A methionine at the very start of the target chain lay against the framework and binding loops of a nanobody, alongside a largely hydrophobic patch of helix and strand. The target was a toxin from Actinomycetota, or possibly one domain of it.

Target sequence: MAIEWATSADKHGIDRDDALHAIENAVYVEQEFDEPRVPGHSKPWLFIGPPRTLGGPLLEVMVEIVPPRGMVVFHVMQARQKHLDRMKDQP

Starting nanobody: EVQLVESGGGLVQPGRSLTLSCAASGFSFSTLLSGWYRQAPGKQRELVAAILVRYTFYADSVKGRFTISRDNAKNSIYLQMNSLRPEDTALYYCAAFDSRTDRQYWGQGTQVTVSS

Structure prediction before any mutation:
């Protein structure tokens, strides 16, 4: 079982170890939150969680589960307000 | 030395249930990602079920029939397989990813055969 990283995951310069930390320590997870990244692929999952640095800004990490082989991280950046707003809709 | 040991496979009739177990030594399943794969003869190995941190994932073909679980105290993962079908016949592998070493580990596999 492997974790793969699309080139798009590096676009915003976030260290991969911070992305993994955010997944492991996520304060919000939404499975199948958006349409598939590529037609025929699974719907992505959204993780919102902290970086390793105490007090650092929350990160948004998007993951596609690719059933034959495993998981692809395709998006990592500082969490945007539109995704932080999803957390407010939780009871 | 990392070792994953599967057990619980066997020959069963369609519609019956099996529970697969996988015990780990040399690393902890409380890591980022672990799960079960299967491979039928002449087919590609496919992901069946996984635990990503605390969240579970299932292949569409097994949703509602299979349940993955983890017991951190026993350092083990399980696959409860209900309503088994002939198409579930495969060699089932336990697998894990250790984020500290960036390494993937596999068990030797346990055979599940579903036939009349």
């Amino acid at each position: 079982m492997a974790i793969e990283w699309a080139t798009s995951a590096d676009k915003h310069g976030i260290d991969r170890d911070d992305a993994l930390h955010a997944i492991e320590n996520a304060v919000y997870v939404e499975q199948e939150f958006d349409e598939p990244r590529v037609p025929g692929h699974s719907k992505p999952w959204l993780f919102i969680g902290p970086p390793r640095t105490l007090g650092g800004p929350l990160l948004e990490v998007m993951v596609e589960i690719v059933p034959p082989r495993g998981m692809v991280v395709f998006h990592v950046m500082q969490a945007r307000q539109k995704h932080l707003d999803r957390m407010k809709d939780q009871p | 030395e990392v070792q994953l040991v599967e057990s619980g496979g066997g020959l069963v009739q369609p519609g019956r249930s099996l529970t697969l177990s996988c015990a780990a030594s040399g690393f902890s399943f409380s890591t980022l990602l672990s799960g079960w794969y299967r491979q039928a003869p002449g087919k590609q190995r496919e992901l069946v079920a996984a635990i990503l941190v605390r969240y579970t994932f299932y292949a569409d073909s097994v949703k509602g029939r299979f349940t993955i679980s983890r017991d951190n105290a026993k350092n083990s993962i399980y696959l409860q397989m209900n309503s088994l079908r002939p198409e579930d016949t495969a060699l089932y592998y336990c697998a894990a990813f250790d984020s500290r070493t960036d390494r993937q580990y596999w068990g030797q596999g346990t055979q599940v055969t579903v036939s009349s």

Residues are numbered sequentially along each chain, not by an antibody convention. All structures and binding effects described here were computed, and none has been tested by experiment.

At the outset, the binder's Leu33, Tyr37, Ala95 and Gln104 surrounded target Met1. Binder Leu32 and Val53 met the helix, while Leu52, Tyr55 and Phe57 of CDR2 covered the strands bearing target Trp45 and Phe47. Each variant was made by mutating the parent sequence, meaning the best binder so far.

Methionine in place of Thr56, with valine in place of Gln104, yielded a binder predicted to grip the target about as firmly as the parent sequence. Valine gave up a hydrogen bond to the backbone of target Met1 but packed against Met1 and Ala2, while binder Met56 only grazed the target. A new hydrogen bond from binder Tyr37 to the backbone of target Pro68 may have offset the loss. Neither mutation was kept.

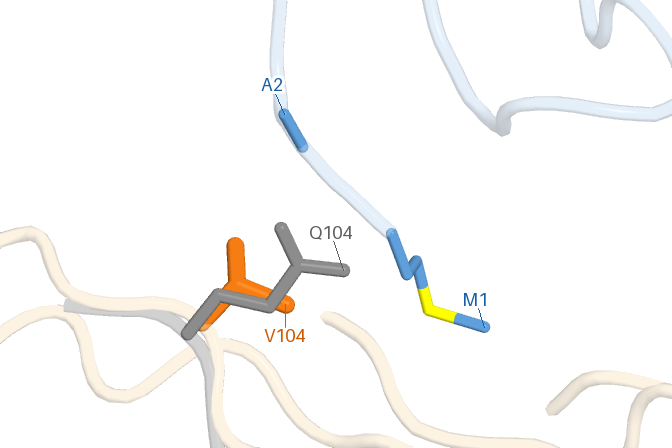
Valine (orange) in place of Gln104 (gray) is shown beside target Met1 and Ala2 (blue). In every panel, a dashed line is a polar contact in that particular model; the text goes by what most predictions agree on, which may be fewer bonds.

With tyrosine in place of Leu32, the binder was expected to bind more loosely. Leucine had rested against target Ile3, Leu20 and Glu24, where a larger ring with a polar tip may fit poorly. The variant could not be placed reliably on the target, and leucine stayed.

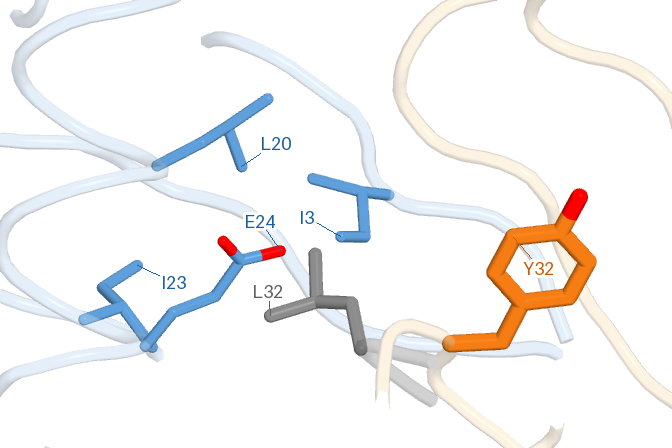
Tyrosine in place of Leu32 is shown with target Ile3, Leu20, Ile23 and Glu24.

The form with asparagine in place of Val53 and tyrosine in place of Ala96 was modelled as gripping less tightly. Valine had packed against target Ile23 and Glu24, and alanine had just brushed target Met1. Added polarity at the helix or added bulk near the methionine could have been responsible, but the mutations came together and gave no dependable structure. Both were dropped.

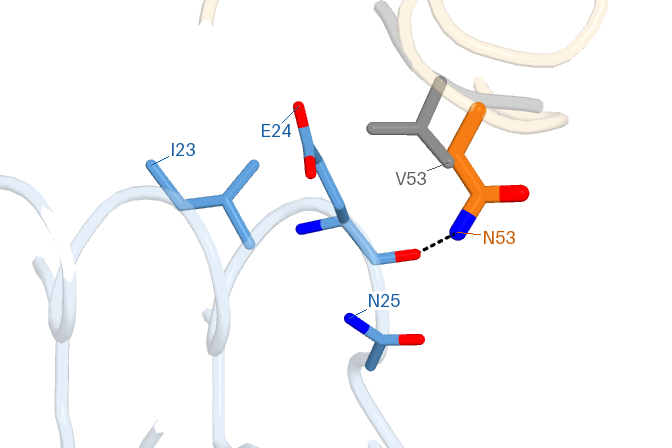
Asparagine in place of Val53 appears with target Ile23, Glu24 and Asn25.

Arginine in place of Tyr55 rendered the binder far less potent in the prediction. Tyrosine had lain across target Val29, Trp45 and Phe47, a nonpolar surface that probably suits an aromatic ring better than a flexible, charged chain. The new contacts were uncertain, and the parent sequence stood.

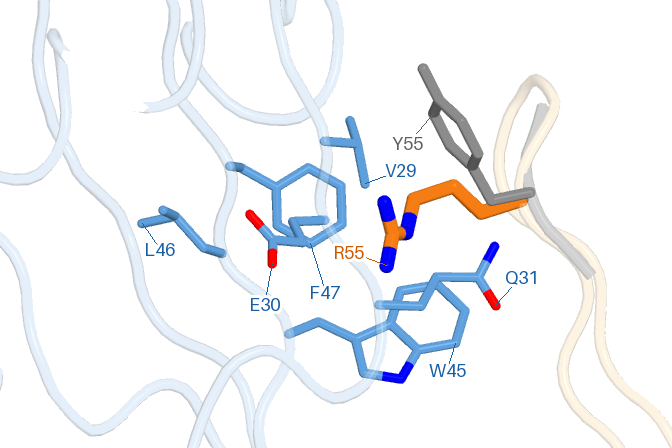
Arginine in place of Tyr55 is laid onto the parent's pose near target Val29, Gln31, Trp45 and Phe47.

Taken on its own, histidine in place of Val53 appeared to disfavor modelled binding and was discarded. No trustworthy arrangement emerged. Like asparagine, histidine is more polar than valine, which suggested that the helix surface at target Ile23 preferred a compact, nonpolar partner.

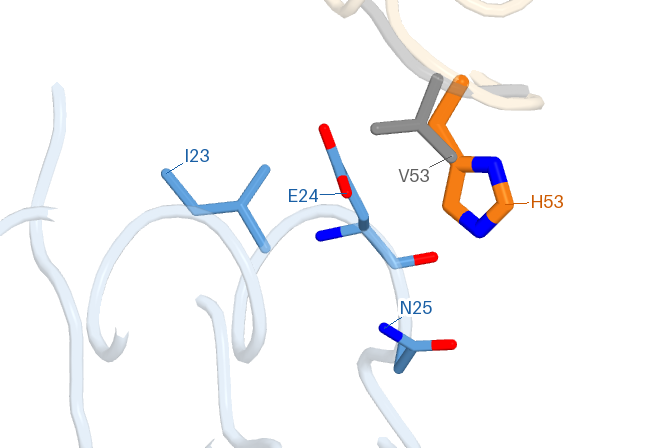
Histidine in place of Val53 is drawn beside target Ile23, Glu24 and Asn25.

Phenylalanine in place of Tyr55, together with leucine in place of Phe57, seemed strongly unfavorable to predicted binding. One mutation removed a hydroxyl from the ring beside target Val29, and the other removed the ring that had met target Trp45 and Ile65. The resulting geometry was unclear, and neither loss could be blamed alone. Both original residues remained.

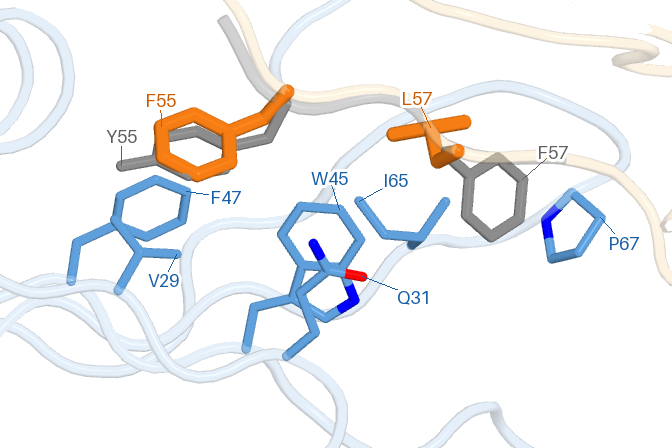
Phenylalanine in place of Tyr55 and leucine in place of Phe57 are laid onto the parent's pose near target Val29, Trp45, Phe47 and Ile65.

Isoleucine in place of Leu33, with asparagine in place of Ser99, gave a binder expected to hold about as firmly as the parent sequence. Isoleucine retained target Met1 and Ile3 and added Met71, while binder Leu32 reached target Ile23. Asparagine merely skimmed the helix. The extra contacts brought no clear predicted benefit, and the pair was not carried forward.

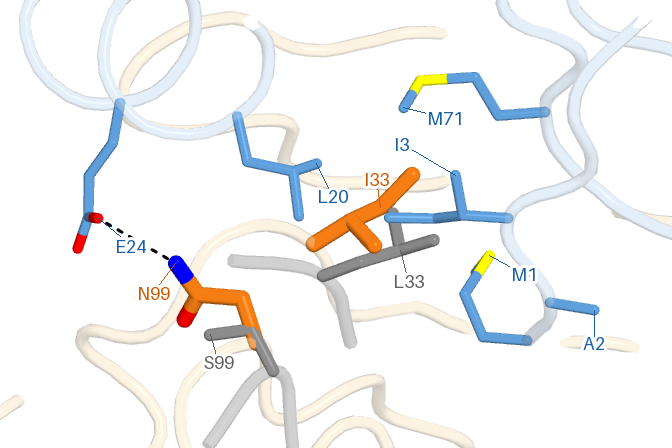
Isoleucine in place of Leu33 and asparagine in place of Ser99 appear with target Met1, Ile3, Leu20, Glu24 and Met71.

Once leucine stood in place of Tyr55, the binder was computed to bind much more loosely. Its position on the target was unresolved, but the result suggested that hydrophobicity alone was insufficient here. Leucine lacks the reach, flat face and hydroxyl that tyrosine brought to target Val29, Trp45 and Phe47. Tyrosine was retained.

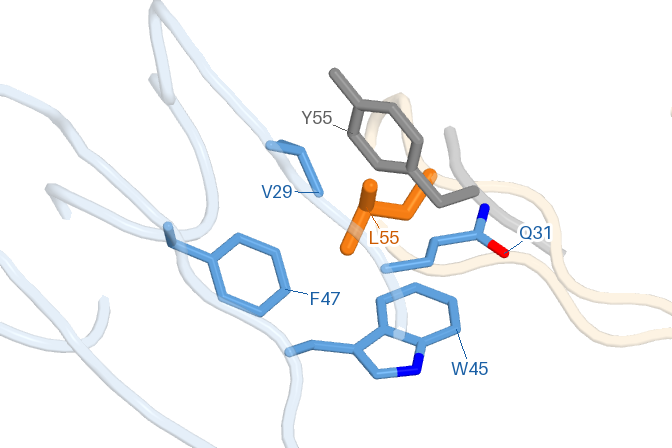
Leucine in place of Tyr55 is shown with target Val29, Gln31, Trp45 and Phe47.

The form carrying tyrosine in place of Leu32 and leucine in place of Tyr55 was predicted to grip far less tightly. Each mutation had already fared poorly alone, one at the target's helix and the other at its strands. Together they gave no reliable structure and no sign of compensating for each other, and the parent sequence was unchanged.

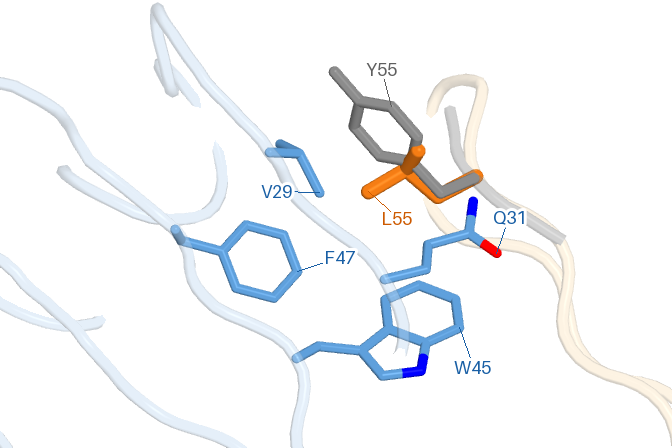
Leucine in place of Tyr55 is laid onto the parent's pose beside target Val29, Gln31, Trp45 and Phe47.

Proline in place of Thr31 and proline in place of Thr56 made the modelled binder far more potent. Position 31 had no steady target contact before or after, and Pro56 only brushed target Gln31 and Trp45. Elsewhere, binder Tyr37 moved its hydrogen bond from the backbone of target Arg69 to that of Pro68 and packed there too, while binder Leu52 gained target Trp45. Proline restricts the backbone and may have steadied the loops in a suitable shape, though neither mutation could be credited separately. Both entered the parent sequence.

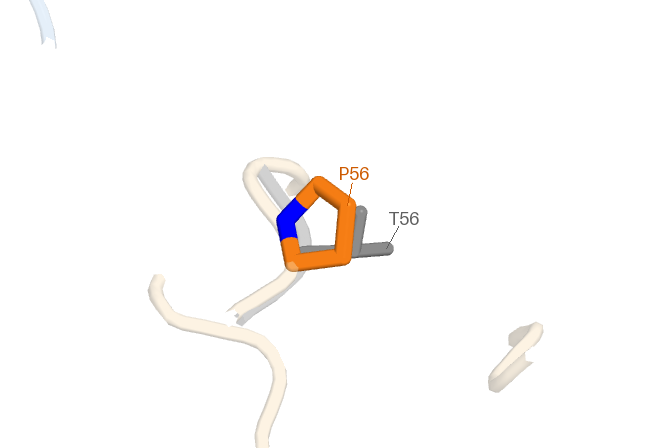
Proline in place of Thr56 is shown with no target residue near enough to be drawn.

By itself, glutamate in place of Gln104 appeared to weaken predicted binding. It preserved the packing and backbone hydrogen bond at target Met1 but lost Ala2. Binder Tyr37 slipped from target Pro68 back to Arg69, and binder Leu47 lost target Pro67. A negative charge may be costly to shield from water at this spot. Glutamine stayed.

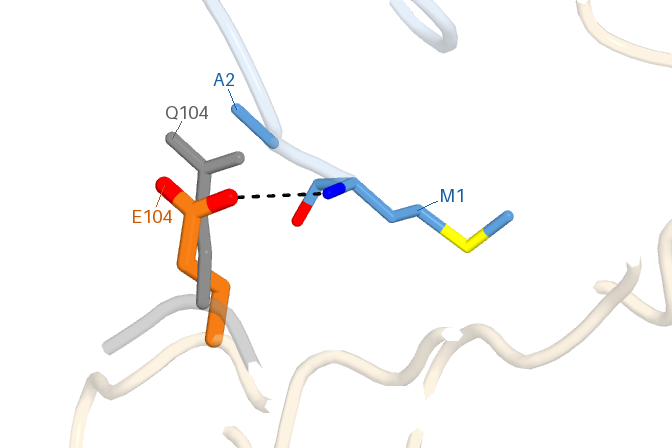
Glutamate in place of Gln104 appears beside target Met1 and Ala2.

Isoleucine in place of Leu52 seemed favorable to computed binding. The side chain still met target Trp45, Phe47 and Met71, but exchanged Ile23 on the helix for Ile65 on a strand. Branching closer to the backbone probably fitted this hydrophobic patch better, even though binder Tyr55 lost its packing against target Phe47. This variant became the parent sequence.

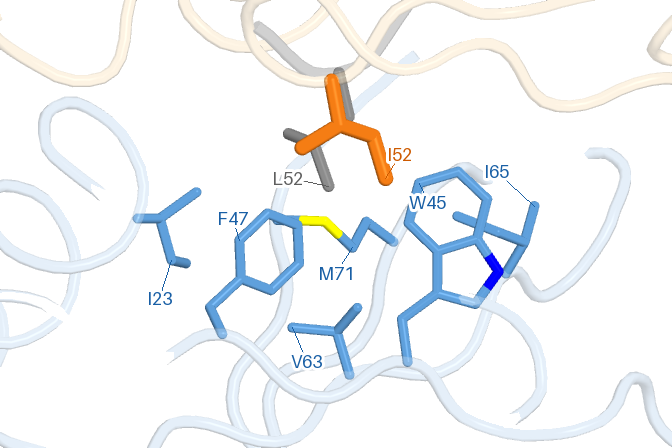
Isoleucine in place of Leu52 is drawn among target Ile23, Trp45, Phe47, Val63, Ile65 and Met71.

Glutamate in place of Gln104, now in the parent sequence containing Ile52, yielded a binder expected to grip less firmly. Glutamate again held target Met1 and this time added Ala2, while binder Phe97 lost both. The contact changes differed between the two backgrounds, which left the charge as a plausible common cause. The mutation was rejected.

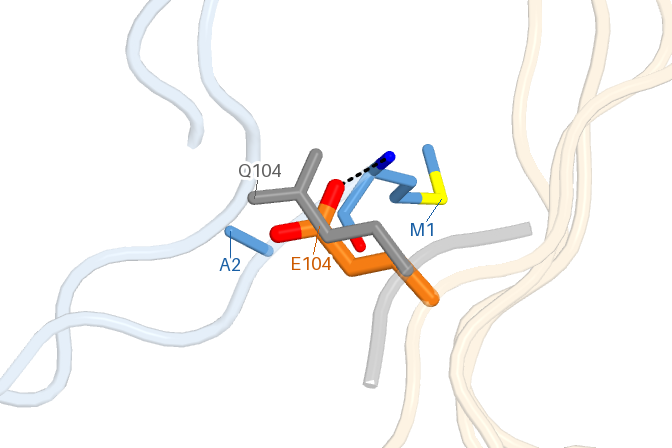
Glutamate in place of Gln104 is shown next to target Met1 and Ala2.

With methionine in place of both Ile52 and Phe57, the binder was predicted to bind far more loosely. Binder Met52 lost target Trp45 and Ile65 and regained Ile23, whereas binder Met57 kept the ring's former partners and added target Met71. Binder Tyr37 also let go of target Pro68. Flexible chains may have defined the surface less well than a branched chain and a ring, although their separate effects were unknown. Neither was adopted.

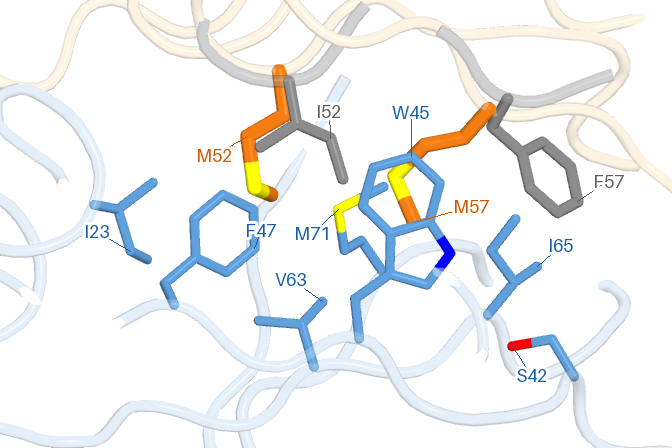
Methionines in place of Ile52 and Phe57 appear with target Ile23, Trp45, Phe47, Ile65 and Met71.

The form with tyrosine in place of Phe97 had a weaker computed grip. Phenylalanine had covered target Met1, Ala2 and Ile3, but tyrosine retained only Ile3, and binder Ile52 lost target Phe47 and Met71. Making room for the hydroxyl may have shifted the wider interface. Phenylalanine was kept.

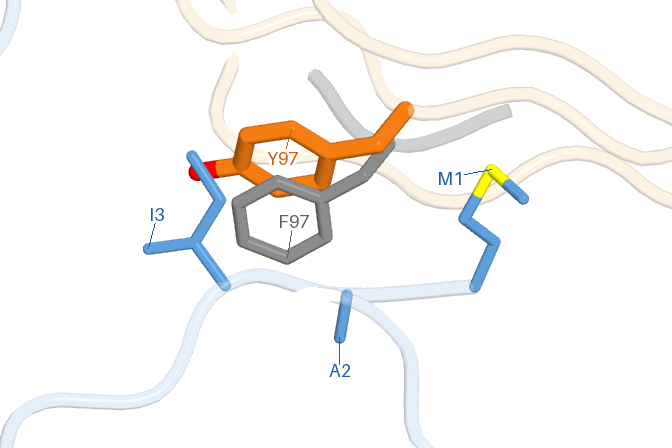
Tyrosine in place of Phe97 is drawn with target Met1, Ala2 and Ile3.

Threonine in place of Ser34 was predicted to render the binder much less potent. Both side chains only grazed target Met1, so direct contact did not explain the drop. The added methyl may have disturbed the binder's own packing, since its Leu32, Leu47 and Phe97 lost target Ile23, Pro67 and Met1, respectively. Serine remained.

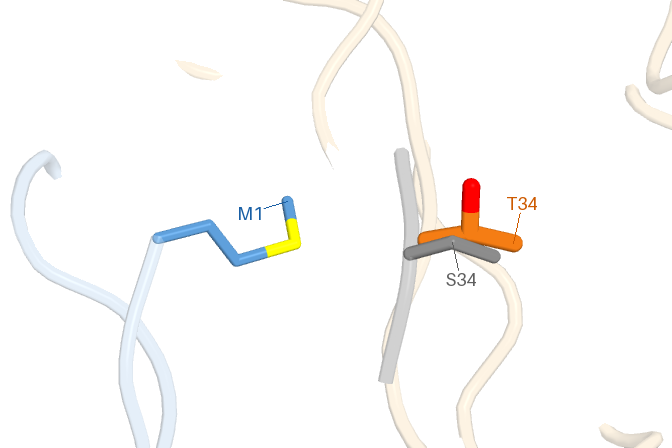
Threonine in place of Ser34 is shown near target Met1.

On its own, threonine in place of Ala95 appeared to disfavor modelled binding strongly. Alanine had packed against target Met1, whereas threonine made no lasting contact, and binder Phe97 lost target Met1 and Ala2. The larger, more polar side chain probably spoiled the space that received the methionine. The variant was set aside.

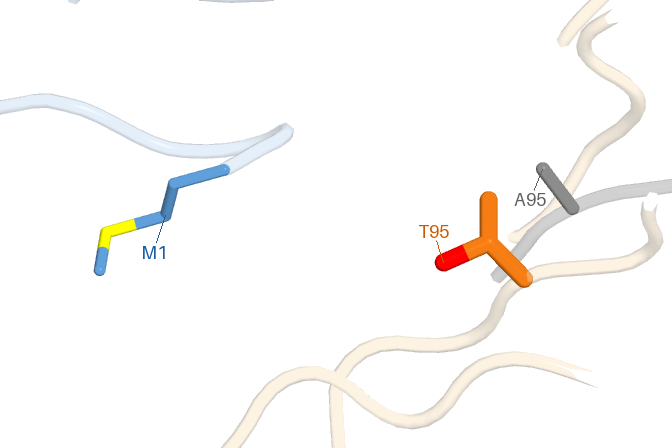
Threonine in place of Ala95 appears with target Met1.

Tryptophan in place of Phe57 seemed favorable to predicted binding. The larger ring kept target Trp45 and Ile65 and extended to Pro67, a contact that binder Leu47 gave up. Binder Leu33 also gained target Met71. Aromatic faces pack well against proline, which may explain the benefit of the broader ring. The mutation was carried forward.

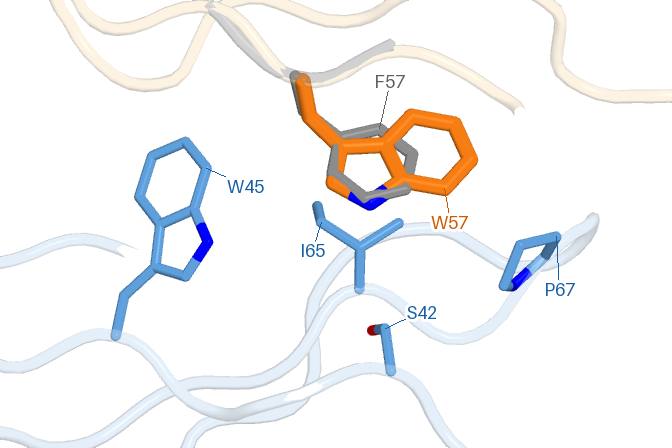
Tryptophan in place of Phe57 is shown with target Ser42, Trp45, Ile65 and Pro67.

The best design overall carried prolines in place of Thr31 and Thr56, isoleucine in place of Leu52 and tryptophan in place of Phe57. It was predicted to bind far better than the starting nanobody, and its interface was modelled with confidence.

Final sequence: EVQLVESGGGLVQPGRSLTLSCAASGFSFSPLLSGWYRQAPGKQRELVAAIIVRYPWYADSVKGRFTISRDNAKNSIYLQMNSLRPEDTALYYCAAFDSRTDRQYWGQGTQVTVSS

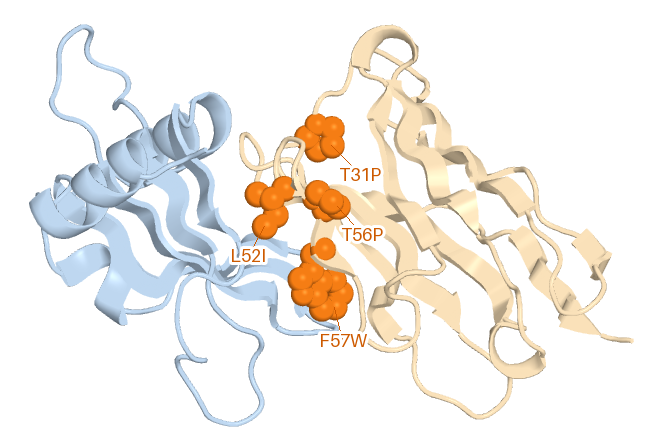
The final complex shows the target in pale blue and the binder in pale orange, with the mutated side chains as orange spheres.

For this target, the predictions favored a close fit around its Met1, built from binder Leu33, Tyr37, a small Ala95, a nonpolar Phe97 and a neutral Gln104. Binder Tyr37 and Gln104 also supplied hydrogen bonds to the backbones of target Pro68 and Met1, respectively. Over the strands around target Trp45, the preferred binder residues were a branched isoleucine at 52, tyrosine at 55 and a broad tryptophan at 57. Aliphatic Leu32 and Val53 on the binder suited the target's helix, and prolines at binder positions 31 and 56 helped as a pair despite making little contact.

The predictions argued against replacing the binder's Tyr55 with an aliphatic or charged residue, enlarging its Ser34 or Ala95 to threonine, or pairing methionines at 52 and 57. Less severely, they disfavored larger, more polar side chains at binder positions 32 and 53, a hydroxyl on the ring at 97 and a negative charge at 104.